Interviewer: A lone cysteine sits in a helix at the site we are discussing, on the flagellar secretion chaperone FliS from Eubacteriales. The target sequence is: MNNAFSAYKKQSVTTLTPGEIVVRLYQEAERQLNRASYYIPLKNYEETNKALIKAQDVINALRSCLDMKIPVSKNLDSLYEYFNREIVEANVKKDKAKVDALLPMIAELREAFTEINSMSKEQMEAQEKSAQPAMQEQA

The binder is a nanobody, which starts as: EVQLVESGGGLVQPGRSLTLSCAASGFTVSSYIMGWYRQAPGKQRELVAAIAGSFTLYADSVKGRFTISRDNAKNSIYLQMNSLRPEDTALYYCAAFNLFSSLDYWGQGTQVTVSS

Co-folded model of the target and the binder:
């Protein structure tokens, strides 16, 4: 039990911050990939195409919002490009396995951003109380 | 210098419509996650709508009534608010975020009051 730490995380989840919008975008990509995964074996290629195109649109939206001045953005941009290529190939081949292989990778990103946003909220709240910036920068 | 300037608020009767505008300078709206937030007296600030690339997100309480849009040529976003209700009364803020920035840009807000 994380005591006050857990209480802050619970309160933060009830409000949508900028970082939580990013998490919602990853969730939307996952939803569309899951829809494609469901429709492919049913041979419902109209719904498969719609879902995979929407997943691409979400990935492209995330890509368009990268700040390339931040070093990790180069790595993330390359990863988004890879996702786009794999989604296109999965759609052309109607390949459920390719769709399913993307899901854990996108989930890892969603979980990473979820953790970053929770830590950022706690750091900002602690910083405001202590009047000290980035008190965890040396950790 | 980054600025976000909201306009279009006012006093309206329930069931009527308003369009909020947010003009941005110092950055390109198409390269940011853009959002409308609102805060009613005594309540927490809440997300109303967001737009990133071609995707839009809405709070459940406004789905089907509100529409967010972006005009890249005017570097602006809009919130079309239809079928307004008294519970939509709030100070509405325009905001801009990128994926990793801890720096968020916020406007000063525009008041919307829905009252008989």
């Amino acid at each position: 039990m994380n005591n006050a730490f857990s209480a802050y995380k619970k309160q933060s989840v009830t409000t949508l911050t900028p970082g939580e919008i990013v998490v919602r975008l990853y969730q939307e990509a996952e939803r569309q990939l899951n829809r494609a995964s469901y429709y492919i074996p049913l041979k419902n290629y109209e719904e498969t195409n719609k879902a995979l195109i929407k997943a691409q649109d979400v990935i492209n939206a995330l890509r368009s919002c990268l700040d390339m001045k931040i070093p990790v953005s180069k790595n993330l941009d390359s990863l988004y490009e890879y996702f786009n290529r794999e989604i296109v190939e999965a759609n052309v081949k109607k390949d459920k396995a390719k769709v399913d292989a993307l899901l854990p990778m996108i989930a890892e990103l969603r979980e990473a951003f979820t953790e970053i946003n929770s830590m950022s909220k706690e750091q900002m709240e602690a910083q405001e109380k202590s009047a000290q910036p980035a008190m965890q920068e040396q950790a | 210098e980054v600025q976000l300037v909201e306009s279009g608020g006012g006093l309206v009767q329930p069931g009527r419509s308003l369009t909020l505008s947010c003009a941005a300078s110092g950055f390109t709206v198409s390269s940011y996650i853009m959002g409308w937030y609102r805060q009613a007296p005594g309540k927490q600030r809440e997300l109303v709508a967001a737009i990133a690339g071609s995707f839009t997100l809405y709070a459940d309480s406004v789905k089907g009534r509100f529409t967010i849009s972006r005009d890249n040529a005017k570097n602006s976003i809009y919130l079309q608010m239809n079928s307004l209700r008294p519970e939509d009364t709030a100070l509405y803020y325009c905001a801009a975020f990128n994926l990793f920035s801890s720096l968020d840009y916020w406007g000063q807000g525009t008041q919307v009051t829905v009252s008989s």

How should I read the comparisons?

Designer: The structures and binding effects are all predictions, not experimental findings. Each replacement is made in the current lead and carried forward only if it improves on it. Numbering is sequential along each chain and follows no antibody scheme.

Interviewer: In the binder's CDR2, L57 rests against target R24. Is L57->I harmful or helpful to the complex?

Designer: Neither; it is predicted to be roughly neutral. Isoleucine only grazes target L16, I21 and R24. Elsewhere, binder S101 gains a hydrogen bond to the target's G19 backbone while binder F55 loses target E28, so the changes may offset each other.

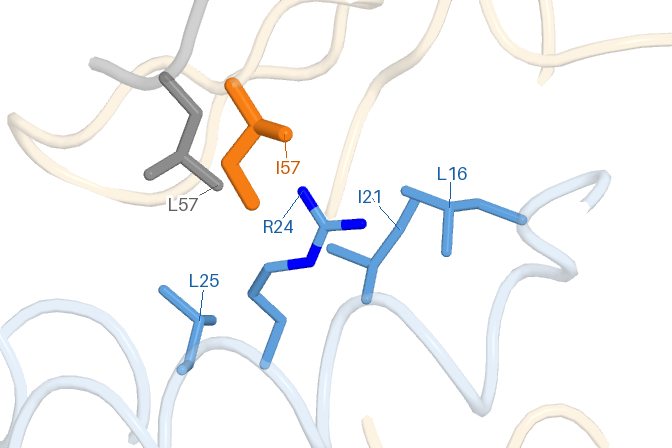
L57->I, with the old side chain gray, the new one orange, and target L16, I21, R24 and L25 blue. Each close-up shows one of several predicted models, with close polar atoms joined by dashes; some don't hold up in repeat predictions, and the text doesn't count them.

Interviewer: F97, in CDR3, touches target P18 and I21. Would the nanobody bind any differently with F97->W?

Designer: Yes, more weakly, by prediction. Tryptophan meets target P18, G19 and V22 and hydrogen-bonds to the P18 backbone, but leaves I21. Binder Y37 also loses its hydrogen bond to the target's L16 backbone. The larger ring probably fits less well here.

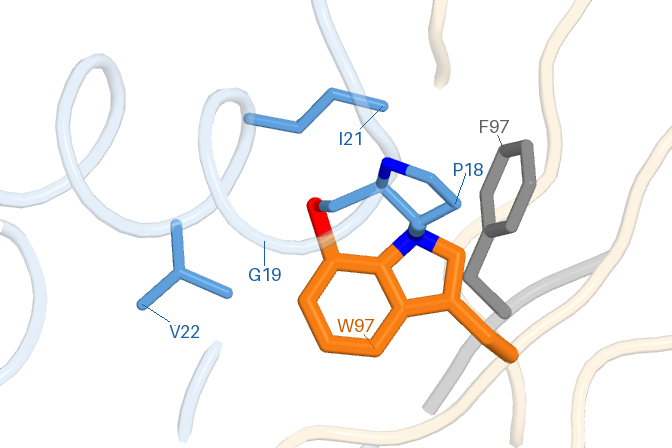
F97->W beside target P18, G19, I21 and V22.

Interviewer: I33, in CDR1, lies against target I21 and the cysteine, C65. Tell me what I33->R does to affinity.

Designer: It lowers predicted affinity sharply. No reliable bound arrangement emerges, so there are no new contacts to describe. A long, charged side chain presumably suits this nonpolar patch poorly.

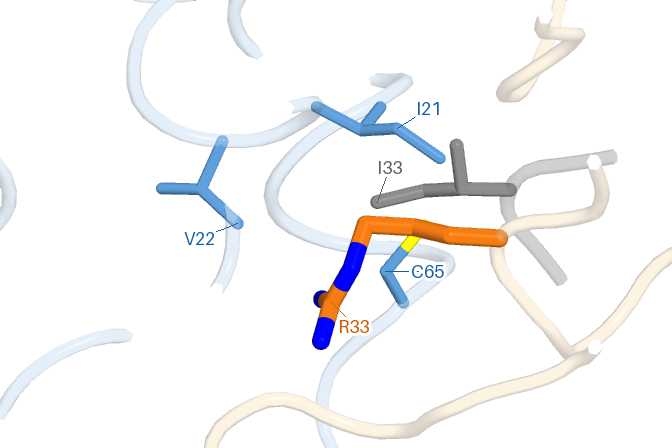
I33->R with target I21, V22 and C65.

Interviewer: F100, in CDR3, nestles against target V72, L76 and F113. Does F100->Y help or harm the complex?

Designer: It harms the modelled complex. Tyrosine keeps those neighbours, so the cost may come from placing a hydroxyl among nonpolar side chains. The bond from binder Y37 to target L16 also disappears.

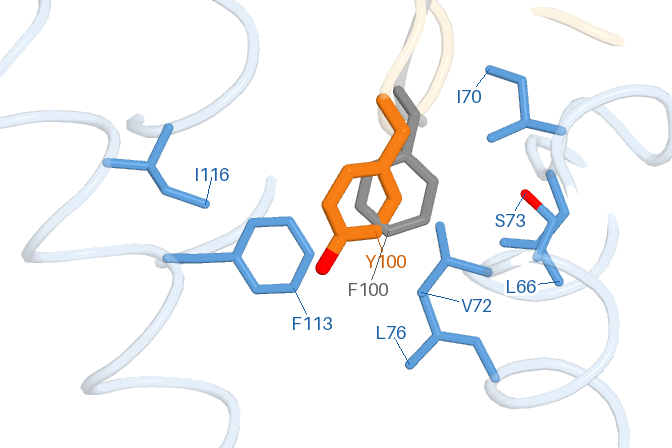
F100->Y among target residues including V72, L76 and F113.

Interviewer: Back to binder I33, against target I21 and C65. Would I33->T change binding?

Designer: Yes, it is expected to be far weaker, and the nanobody again cannot be placed with confidence. Threonine is branched like isoleucine but smaller and polar, which suggests that this position needs a substantial nonpolar surface.

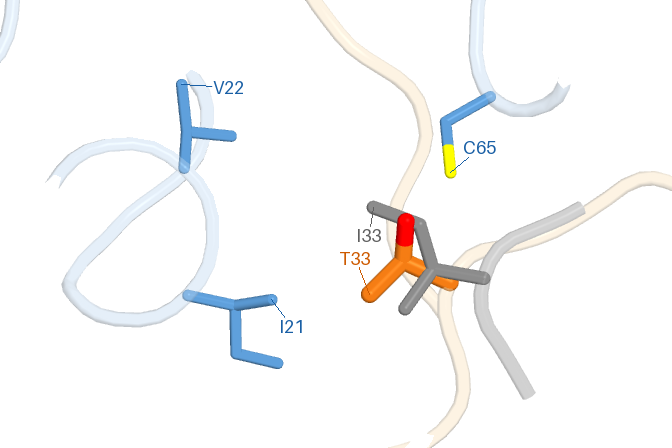
I33->T with target I21, V22 and C65.

Interviewer: L99, in CDR3, contacts target V22, C65 and L66, and its backbone hydrogen-bonds to that of C65. What does L99->M do to affinity?

Designer: It leaves computed affinity about unchanged, so leucine stays. Methionine keeps those neighbours and reaches target L62 and F113, but the backbone bond goes. The extra hydrophobic contact may just repay that loss.

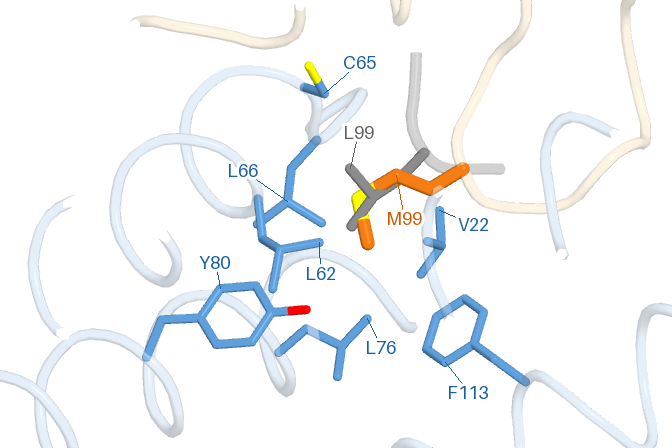
L99->M among target residues including V22, L62, C65, L66 and F113.

Interviewer: Next door, binder N98 touches target D67. Is N98->Q harmful or helpful?

Designer: Helpful in the prediction, and this becomes the current lead. Glutamine touches target C65 as well as D67. Binder L99 gains a backbone hydrogen bond with D67, binder S101 meets D67 too, and binder F100 reaches target S73. The longer side chain may let CDR3 settle better against the target's loop. Binder Y37 loses its bond to target L16 here as well, so that bond seems dispensable.

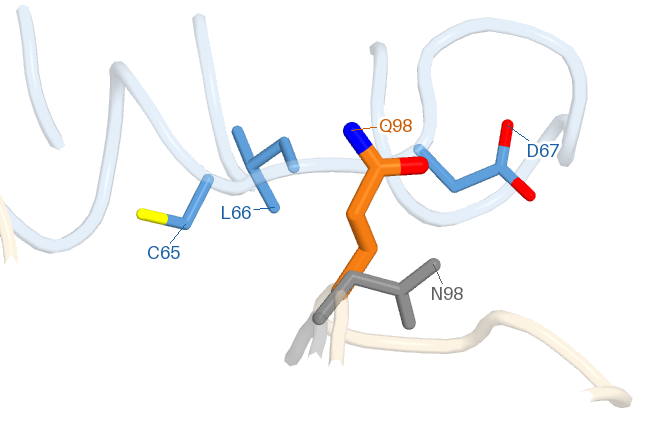
N98->Q beside target C65, L66 and D67.

Interviewer: A50, in CDR2, sits against target I21. Would A50->L bind any differently from the current lead?

Designer: Yes, far more weakly, as modelled. Leucine still touches I21, but the nanobody shifts and its F100 loses target S73. There seems to be room for only a small side chain.

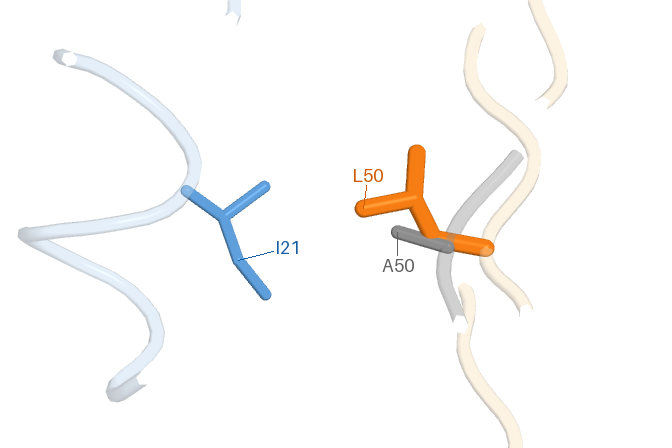
A50->L next to target I21.

Interviewer: Binder F100 now contacts target L66, I70, V72, S73, L76 and F113. Tell me what F100->L does to affinity.

Designer: It raises predicted affinity, so L100 joins Q98 in the current lead. Leucine retains only S73 and F113, and the contacts alone don't explain the gain. Taken with the tyrosine round, it may mean that a smaller aliphatic group fits more comfortably than a ring.

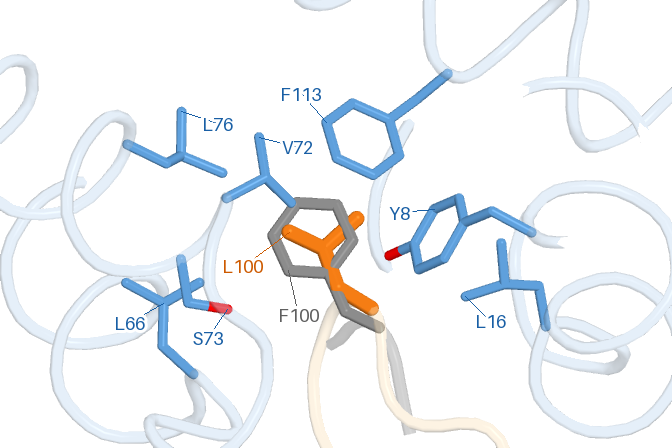
F100->L among target residues including L66, V72, S73, L76 and F113.

Interviewer: D104, in CDR3, has no lasting contact with the target. Does D104->S harm or help?

Designer: Neither, by prediction, so aspartate stays. Serine makes no steady contact either, which probably explains why removing the charge matters little. Binder L99 trades target C65 for F113 and binder L100 adds target L66 and L76, without net benefit.

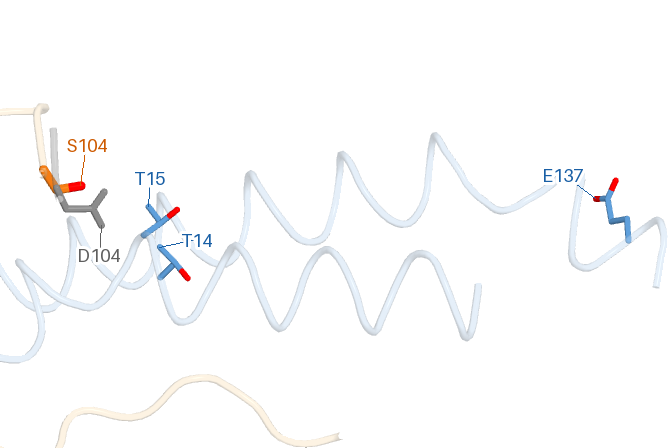
D104->S with target T14, T15 and E137.

Interviewer: Binder S102 also lacks a steady partner on the target. Would S102->A alter binding?

Designer: No, computed binding is essentially the same, and serine stays. Alanine just brushes target T15, while binder F55 loses a contact with target K54. The position appears peripheral.

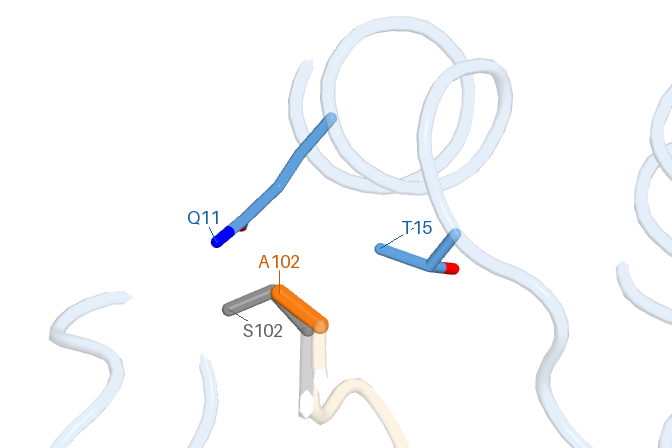
S102->A near target Q11 and T15.

Interviewer: G53, in CDR2, lightly skims target A61. What does G53->I do to affinity?

Designer: It lowers expected affinity greatly. Isoleucine presses against target A61 and S64, and the nanobody moves. Some hydrophobic contacts form elsewhere, but binder Q98 and L99 both lose their packing against target C65, and binder F55 loses target K54. The loop probably needs glycine's small size or backbone freedom.

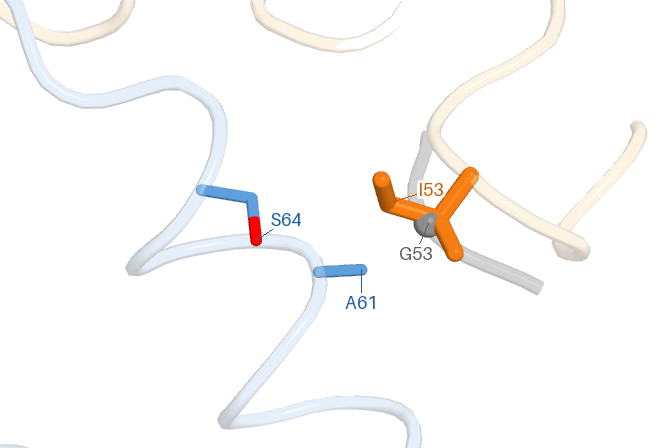
G53->I beside target A61 and S64.

Interviewer: With Q98 and L100 in place, binder I33 still touches target I21 and C65. Is I33->T harmful or helpful in this setting?

Designer: Very harmful, according to the prediction. Threonine keeps I21 but loses C65, and the nanobody sits differently. The altered CDR3 apparently does not remove the need for a nonpolar side chain spanning both.

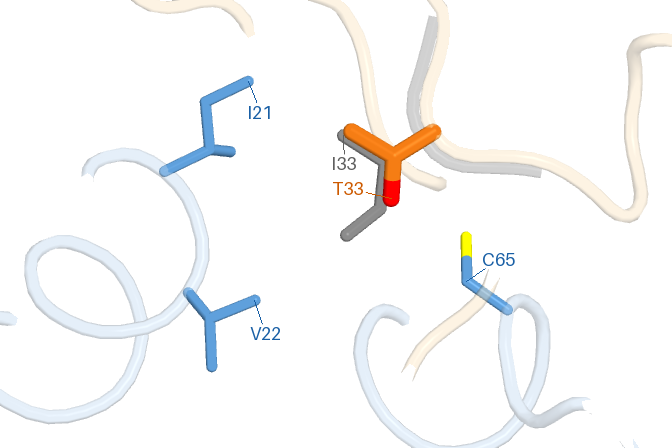
I33->T alongside target I21, V22 and C65.

Interviewer: F55, in CDR2, lies across target L25, E28, K54, D57 and V58. Would F55->V make a difference to binding?

Designer: Yes, it is predicted to be stronger, and V55 enters the current lead. Valine keeps L25, D57 and V58, adds target A61, and leaves the charged E28 and K54. Binder L57 gains target L25, binder L100 gains target L66, and binder L99 shifts its packing from target C65 to F113. A compact side chain may match the nonpolar part of this patch better and let its neighbours settle.

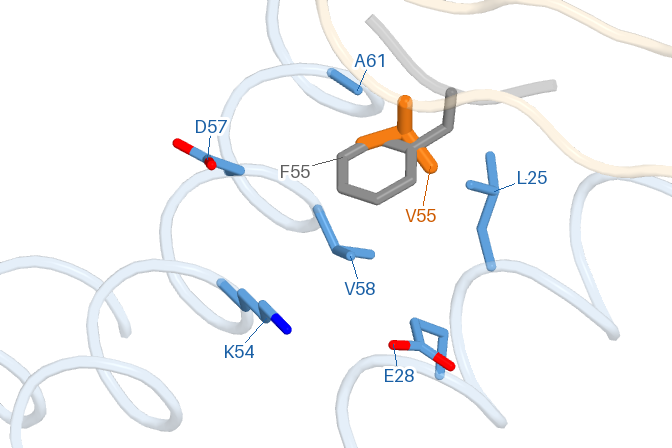
F55->V with target L25, E28, K54, D57, V58 and A61.

Interviewer: Binder S54 makes only glancing contact with target D57. Tell me what S54->R does to affinity.

Designer: It leaves modelled affinity about where it is, so serine stays. Arginine lies against D57 and forms a salt bridge with it. The cost of shedding water and restraining a flexible side chain may cancel that attraction.

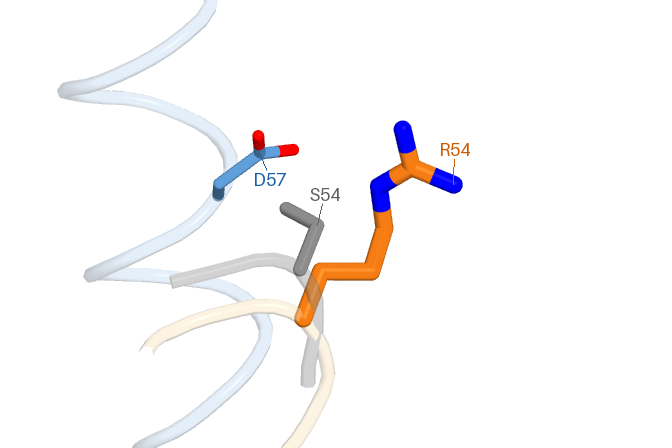
S54->R next to target D57.

Interviewer: Which design comes out best overall?

Designer: The one carrying F55->V/N98->Q/F100->L. It is predicted to bind far better than the starting nanobody, with a confidently modelled interface. Its sequence is: EVQLVESGGGLVQPGRSLTLSCAASGFTVSSYIMGWYRQAPGKQRELVAAIAGSVTLYADSVKGRFTISRDNAKNSIYLQMNSLRPEDTALYYCAAFQLLSSLDYWGQGTQVTVSS

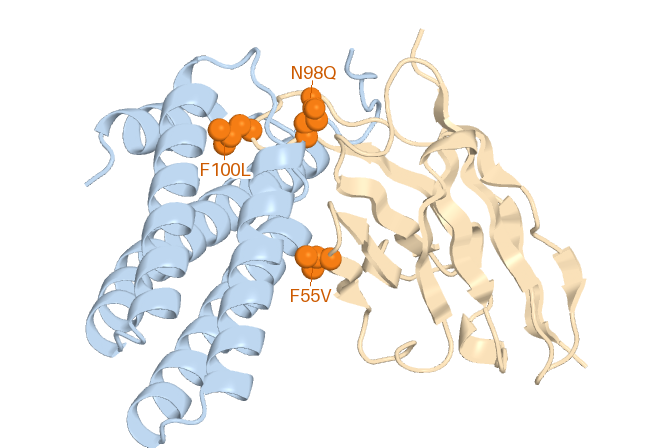
The whole final complex, with the target pale blue, the binder pale orange, and the side chains from F55->V/N98->Q/F100->L as orange spheres.

Interviewer: So what does this target want from a binder?

Designer: The predictions favor nonpolar side chains of closely matched size. Target I21 is surrounded by binder I33, Y37, L47, A50 and F97. There, the preference is for isoleucine at 33, which also reaches target C65, a small residue at 50, and phenylalanine over tryptophan at 97.

In CDR3, they favor aliphatic residues at 99 and 100, against the hydrophobic surface around target L66, L76 and F113. Glutamine is preferred at 98, beside the hydrogen bonds that join the binder's L99 backbone to target C65 and D67, and its S101 to D67. In CDR2, a compact valine at 55 suits target L25, V58 and A61.

Extra contacts are no guarantee: the salt bridge from binder position 54 brings no predicted gain, and neither do the replacements at 57, 102 and 104. What the predictions warn against in the binder is charge or polarity at 33, bulk at 50 or 53, and a larger aromatic side chain at 97 or 100.